A binder at this site has to cover exposed leucines and alanines while accommodating the aspartates, arginine and lysine scattered among them. The surface is mostly helical and belongs to the large subunit of a bacterial methylmalonyl-CoA mutase. All structures and effects on binding described here were computed, and none was measured at the bench.

Target sequence: MTFNQPPPYSPRVVMAKTSLDGHWRGITIVEHALREAGFEIVLLGMATRDEIMSAVIQEDPDLVGLNVGGRLDLVLSLVDEIAKLESPPPVIVGGIITPSAKRTLEALGVDAFPPGSKLTSIVEAAKRLTNFN

Starting nanobody (VHH) sequence: QVQLQESGGGLVQAGGSLRLSCAASGTLSNIILMGWYRQAPGKEREFVATIFSSGRKAYADSVKGRFTISRDNAKNTVYLQMNSLKPEDTAVYYCAVIILSSRPTSDDNIYWGQGTQVTVSS

Here is the predicted structure of the unmutated complex.
């Protein structure tokens, strides 16, 4: 008896901006790199805290990617709220991130990618955090 | 504007205990977390422990099981109980508060205390 192979699994990533700044090109470049690596992307663009949380609950993603522009407070509020979920997805953060903010995020288990970070490093982190090859 | 005052540092032998306190004053609405960081000579400042306004706590792996963070909401004071101290815990310990701002800024909205020295002798 033979049966069909299961379809290839594509981890799902919810991506959003928490900032009012105009750094949309950086998030779309990351989105494109992740799609080429085999990830399924739900891109919210610029979204409120409540919209991001609704999308995380609704989509049940394997990873959440946030683009921040000086709003560490909003990112930490989201990280805390996501951590309360029964099966919380890992979070990565990119954008304008001071060295102090990077150390804070990483100490809380959030991978942080300031400007100038390599796309390959971001893709590698996403693969590691989702156990995807 | 937020003012932070740490206390409770000092010299202690390895295996000993210390309790740090951080009293917060000023405009304290919308606190997301209060926490402790430390900086040893020649090293970067590192996360130690935090308590979110929700009550959820997080610790650096190097201090789990030895350090306990707690908060007295009535006094707006956060505490760090440090047990089984090791020489590698020697550092200046900083209190930090992060507040959710209604106005966008580029400053990360982190407020720091002046630090308290902890020295653990072998």

Residues are numbered sequentially along each chain, without an antibody numbering scheme. In the starting model, CDR3 lay against target Arg71 to Leu74, CDR1 reached target Asp73, Leu76 and Ser77, and CDR2 gathered around target Asp80. The framework met target Arg103, Thr104 and Ala107. A script chose the mutations, all in the binder, and each candidate was built on the running best and compared with it.

## Candidate 1: positions 32, 105 and 108

The variant with Ile32 to Pro, Thr105 to Pro and Asp108 to Ser was dropped, as it was predicted to bind far worse. Binder Ile32 had rested on target Asp73, Leu76 and Ser77, while binder Asp108 had touched target Leu72 and hydrogen-bonded to target Thr98. The variant could not be placed reliably. Two new prolines may have distorted the loops, but no single mutation could be blamed.

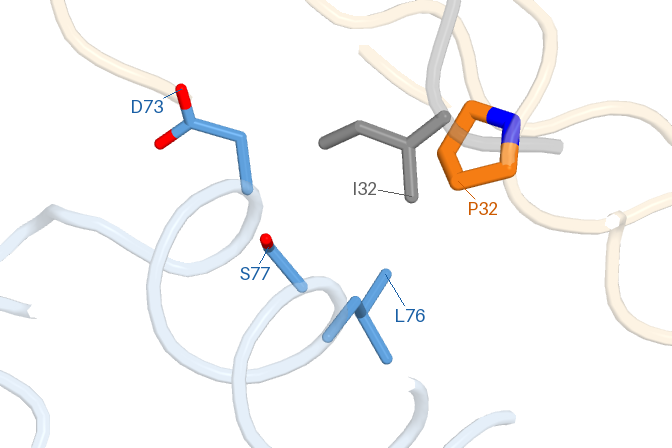
Ile32 to Pro beside target Asp73, Leu76 and Ser77, with the old side chain gray, the new one orange and target residues blue. These views use one predicted model apiece and draw its polar contacts as dashes; some don't hold up in repeat predictions, and the text doesn't count them.

## Candidate 2: position 52

With Phe52 to Leu, the binder was predicted to grip the target better, and it became the running best. In CDR2, phenylalanine had leaned on target Asp80, whereas leucine also reached target Leu108. Binder Ser53 and Ser54 gained hydrogen bonds to target Asp80, and binder Arg56 traded its salt bridge there for a hydrogen bond to the backbone of target Leu108. The smaller hydrophobic side chain probably let the loop settle more snugly.

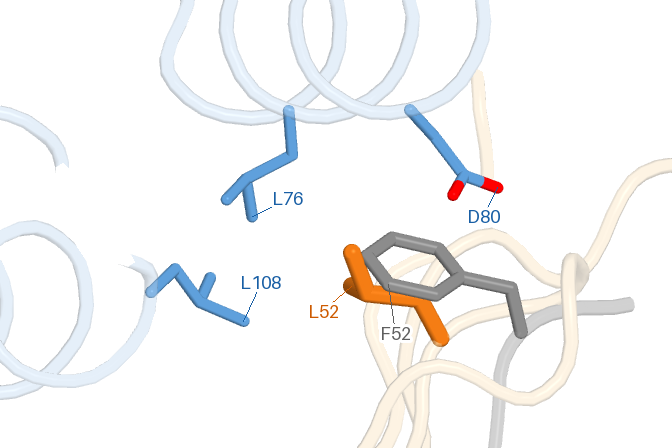
Phe52 to Leu with target Leu76, Asp80 and Leu108.

## Candidate 3: position 100

Leu100 to Trp gave a far worse predicted binder and was discarded. This CDR3 leucine had lain against target Asp73, Leu74 and Ser77. Tryptophan kept those neighbors and added target Arg49, so the contacts did not explain the loss, although the bulky ring may have fitted awkwardly.

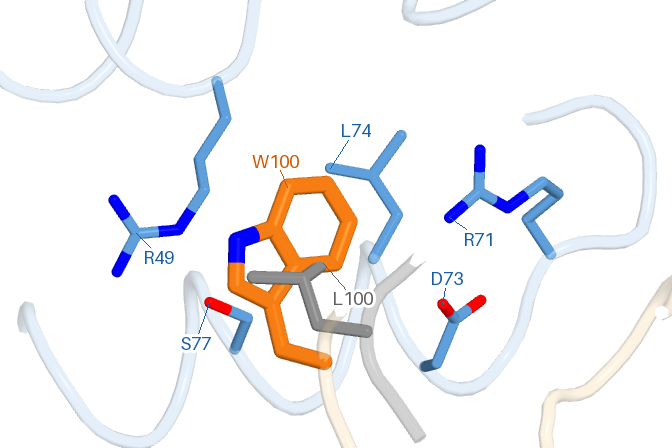
Leu100 to Trp among target Arg49, Asp73, Leu74 and Ser77.

## Candidate 4: position 58

The Ala58 to Gly variant was a keeper, predicted to bind better, and became the running best. The CDR2 alanine had pressed on target Ala107 and Leu108, which glycine only grazed. Binder Thr50 and Arg56, however, now packed against target Leu108, suggesting that removing the methyl group let its neighbors move in.

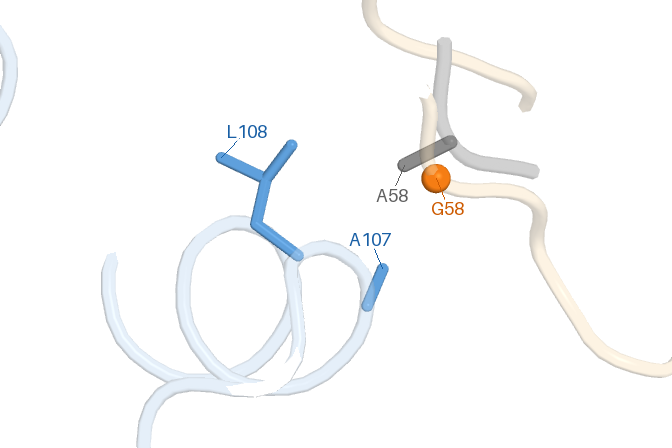
Ala58 to Gly opposite target Ala107 and Leu108.

## Candidate 5: position 99

With Ile99 to Leu, the modelled grip was about the same, and the mutation was not kept. Both isomers merely brushed target Asp73, consistent with a CDR3 side chain that contributed little to the interface.

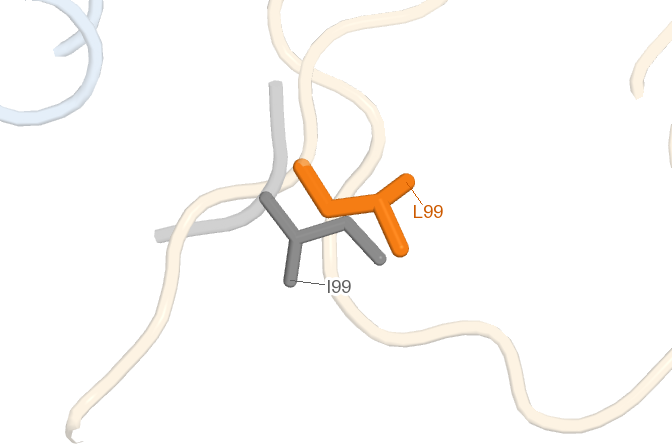
Ile99 to Leu, with no target residue near enough to be drawn.

## Candidate 6: positions 33, 52 and 109

Leu33 to Met, Leu52 to Tyr and Asn109 to Asp: a far worse binder by prediction, and not retained. Binder Leu33 had contacted target Leu76, binder Leu52 had spanned target Asp80 and Leu108, and binder Asn109 had hydrogen-bonded to target Asp73. No dependable complex emerged afterward. Charge repulsion near target Asp73 or crowding by tyrosine was plausible, but neither was tested alone.

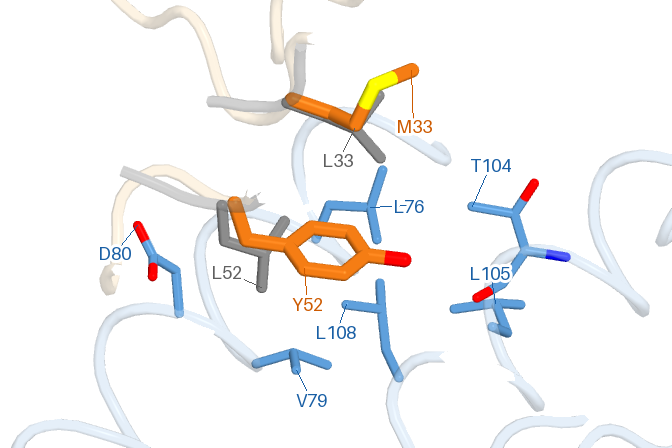
Leu52 to Tyr and Leu33 to Met, overlaid on the earlier pose near target Leu76, Asp80 and Leu108.

## Candidate 7: position 52

The Leu52 to Asn variant was dropped, with far worse predicted binding. Where leucine had touched target Asp80 and Leu108, asparagine gave no convincing arrangement. The two side chains are similar in size, so the loss of hydrophobic character was the likely cause.

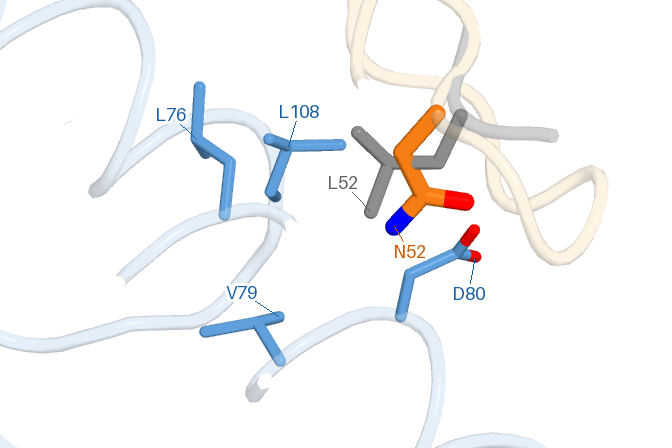
Leu52 to Asn, overlaid on the earlier pose near target Leu76, Asp80 and Leu108.

## Candidate 8: position 52

With Leu52 to Gly, the computed grip was far worse, and leucine stayed. Glycine removed the side chain that had bridged target Asp80 and Leu108, and the binder's placement became uncertain. This position apparently needed some nonpolar bulk.

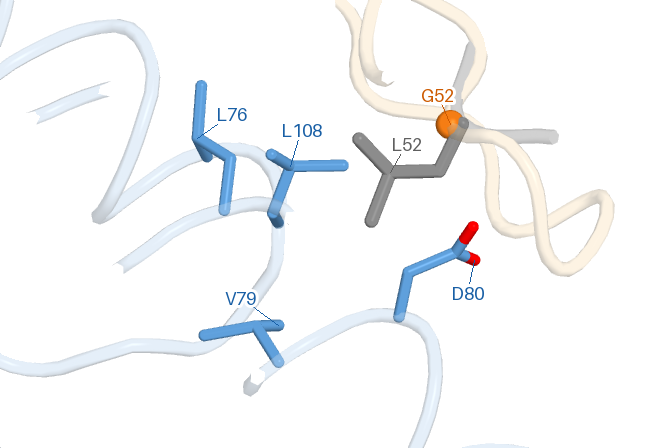
Leu52 to Gly, superimposed on the earlier pose beside target Leu76, Asp80 and Leu108.

## Candidate 9: position 52

Leu52 to Arg made a far worse predicted binder and was rejected. The nanobody docked differently, with arginine leaving target Asp80 to lie along target Ala83 and Leu108 and hydrogen-bond to the latter's backbone. The long, charged side chain presumably did not fit the space leucine had filled.

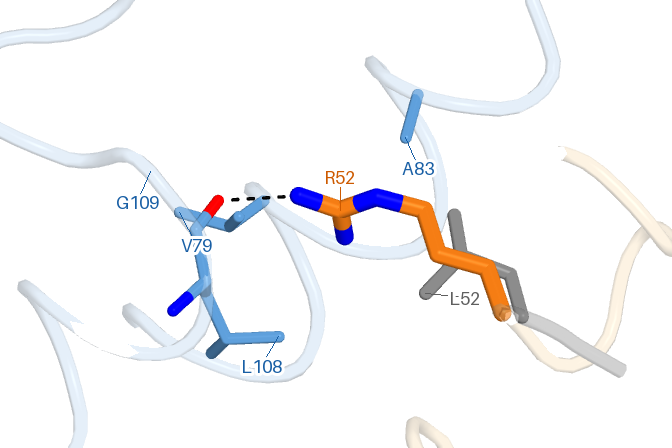
Leu52 to Arg near target Val79, Ala83 and Leu108, with the old binder laid onto the new pose.

## Candidate 10: positions 53, 56 and 109

The variant with Ser53 to Pro, Arg56 to Leu and Asn109 to Gly was predicted to bind far better and became the running best. In CDR2, proline replaced serine's hydrogen bonds to target Asp80 with packing. Leucine gave up arginine's hydrogen bond to the backbone of target Leu108, but covered both that residue and target Ala83.

In CDR3, glycine lost asparagine's hydrogen bond to target Asp73 and made no lasting contact, while binder Asp108 regained a hydrogen bond to target Thr98. Better nonpolar coverage and a stiffer CDR2 may have outweighed the lost bonds, though the credit could not be divided among the mutations.

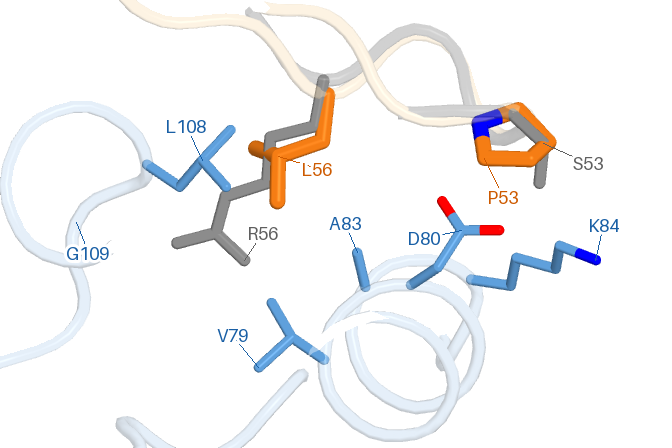
Arg56 to Leu and Ser53 to Pro with target Asp80, Ala83, Lys84 and Leu108.

## Candidate 11: position 108

With Asp108 to Thr, the binder was expected to grip about as well, and the running best stood. Threonine preserved this CDR3 position's contact with target Leu72 but lacked the hydrogen bond to target Thr98, which therefore seemed dispensable.

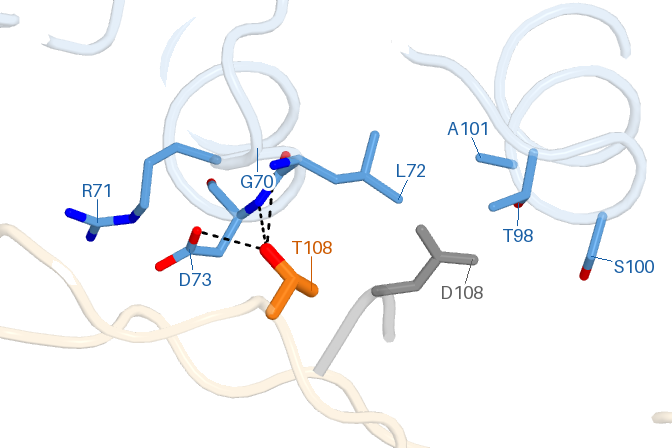
Asp108 to Thr near target Leu72 and Thr98.

## Candidate 12: position 53

Pro53 to Asn: a worse binder in the model, so proline remained. Proline had sat against target Asp80, whereas asparagine only skimmed target Asp80 and Lys84. Binder Ile98 gained contact with target Leu76, apparently too little to offset losing the ring's packing or rigidity.

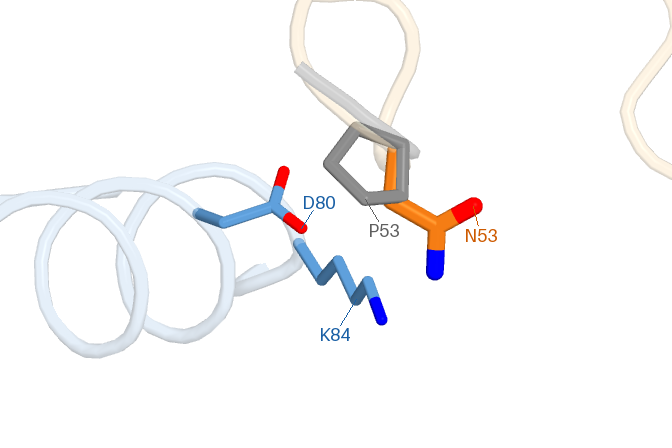
Pro53 to Asn beside target Asp80 and Lys84.

## Candidate 13: positions 32, 56 and 105

The variant with Ile32 to Pro, Leu56 to Ile and Thr105 to Val was dropped for worse predicted binding. Proline kept the CDR1 contacts with target Leu76 and Ser77 and added target Asp73. Valine, like threonine, scarcely reached target Gly70. Isoleucine held target Ala83 but lost target Leu108, a plausible cause of the decline that this combination could not isolate.

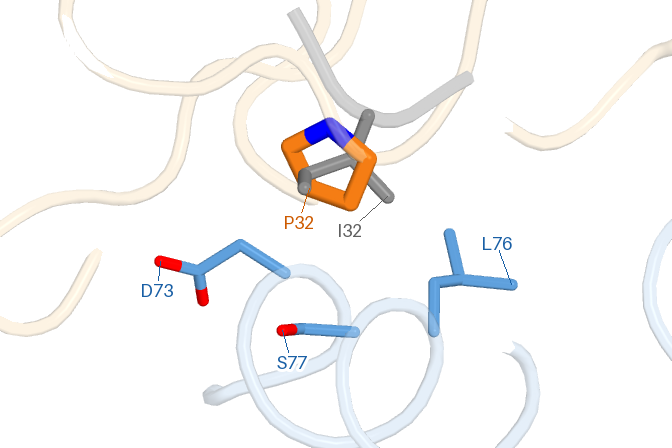
Ile32 to Pro against target Asp73, Leu76 and Ser77.

## Candidate 14: positions 53, 56 and 108

With Pro53 to Phe, Leu56 to Thr and Asp108 to Glu, the predicted grip was far worse, and none was kept. Glutamate reproduced aspartate's contacts with target Leu72 and Thr98. The new CDR2 residues made only glancing contact where their predecessors had packed against target Asp80, Ala83 and Leu108, making that loop the likelier source of the loss.

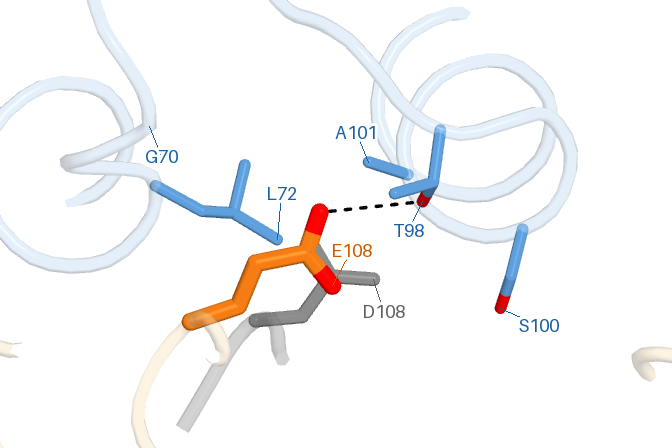
Asp108 to Glu with target Gly70, Leu72 and Thr98.

## Candidate 15: position 58

Gly58 to Phe produced a far worse computed binder and was set aside. Glycine had lain just within reach of target Ala107 and Leu108, and with phenylalanine no trustworthy pose was found. A ring probably could not fit where even alanine had been less favorable than glycine.

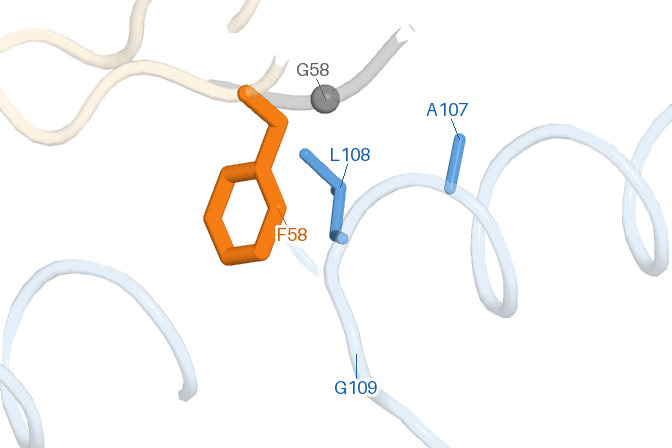
Gly58 to Phe near target Ala107, Leu108 and Gly109.

## Candidate 16: position 101

The Ser101 to Lys variant brought no clear gain or loss in predicted binding and was not adopted. Both residues hydrogen-bonded to target Arg71 and Asp73 through the CDR3 backbone, which likely explained why the side chain mattered little.

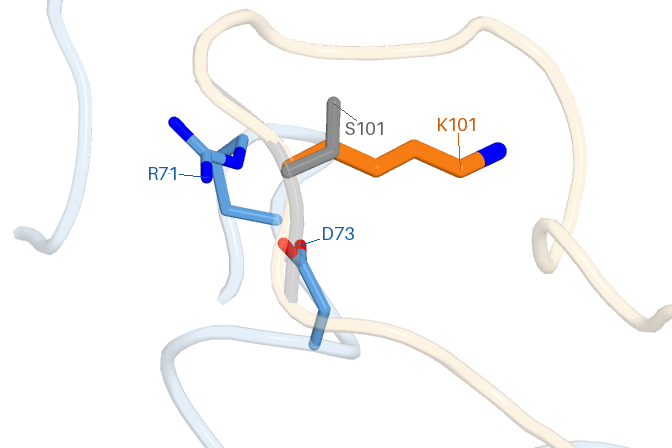
Ser101 to Lys beside target Arg71 and Asp73.

## Candidate 17: positions 54, 56 and 102

With Ser54 to His, Leu56 to Gly and Ser102 to Tyr, the modelled grip was far worse, and the running best stood. Histidine preserved serine's contacts with target Asp80 and Lys84, and binder position 102 still hardly met target Arg71. Glycine gave up leucine's packing on target Ala83 and Leu108, and binder Asp108 slipped off target Leu72. Losing the leucine was a likely contributor, though unproven.

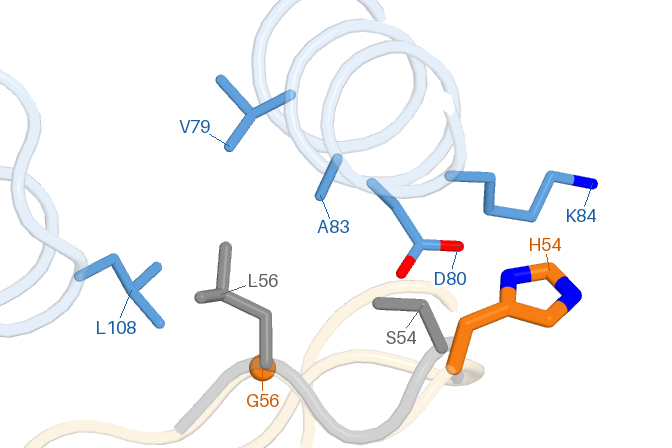
Ser54 to His and Leu56 to Gly with target Asp80, Ala83, Lys84 and Leu108.

## Candidate 18: position 58

Gly58 to Thr: a far worse predicted binder, and not carried forward. Threonine made fuller contact than glycine with target Ala107 and Leu108. Elsewhere, binder Tyr37 lost its hydrogen bond to target Thr104, and binder Thr50 and Asp108 came away from target Leu108 and Leu72, respectively. The added side chain seemed to wedge the surfaces apart.

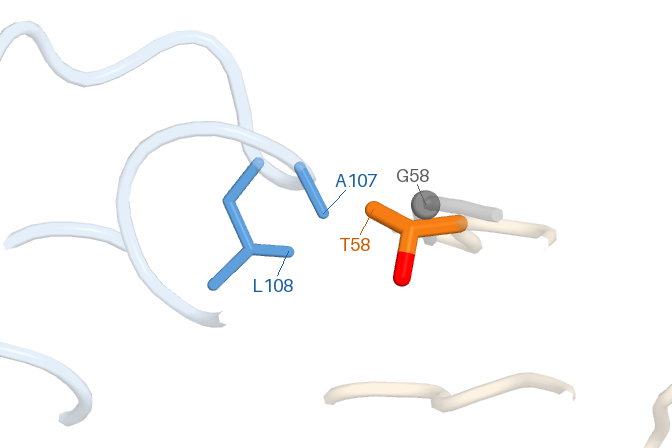
Gly58 to Thr opposite target Ala107 and Leu108.

## The resulting design

Candidate 10 was the best overall, with a confidently modelled interface and far better predicted binding than the start. It carried Phe52 to Leu, Ser53 to Pro, Arg56 to Leu, Ala58 to Gly and Asn109 to Gly.

Final sequence: QVQLQESGGGLVQAGGSLRLSCAASGTLSNIILMGWYRQAPGKEREFVATILPSGLKGYADSVKGRFTISRDNAKNTVYLQMNSLKPEDTAVYYCAVIILSSRPTSDDGIYWGQGTQVTVSS

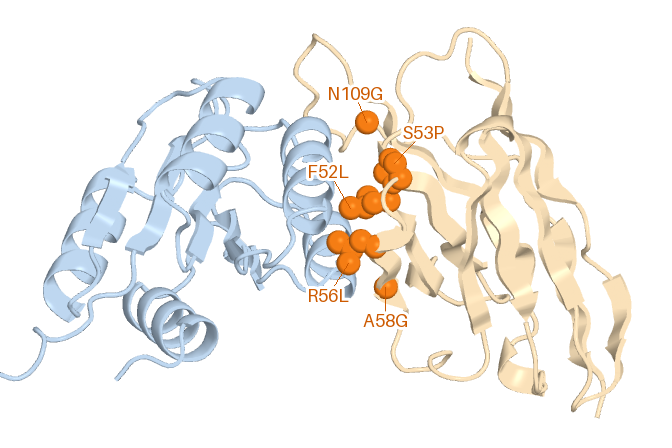
The final complex, with the target pale blue, the binder pale orange and side chains that differ from the start as orange spheres.

## What this target wants from a binder

The predictions favored a compact, largely nonpolar CDR2. Binder Leu52 lay against target Leu76, Asp80 and Leu108, binder Pro53 against target Asp80, and binder Leu56 across target Ala83 and Leu108, while binder Ser54 supplied hydrogen bonds to target Asp80. Glycine was preferred at binder position 58, apparently to allow a close approach. Support for binder Leu56 came only from combined mutations.

Elsewhere, binder Ile32 and Leu33 covered target Leu76, and framework Tyr37 and Phe47 met target Thr104 and Ala107. In CDR3, the predictions favored leucine at position 100, next to the backbone hydrogen bonds of position 101. Binder positions 99, 101 and 108 each tolerated the single mutation tried alone there.

The predictions argued against polar, charged or absent side chains at binder position 52, asparagine at 53, added bulk at 58 and tryptophan at 100. They favored side chains that let the whole face seat closely over those that merely added contacts of their own.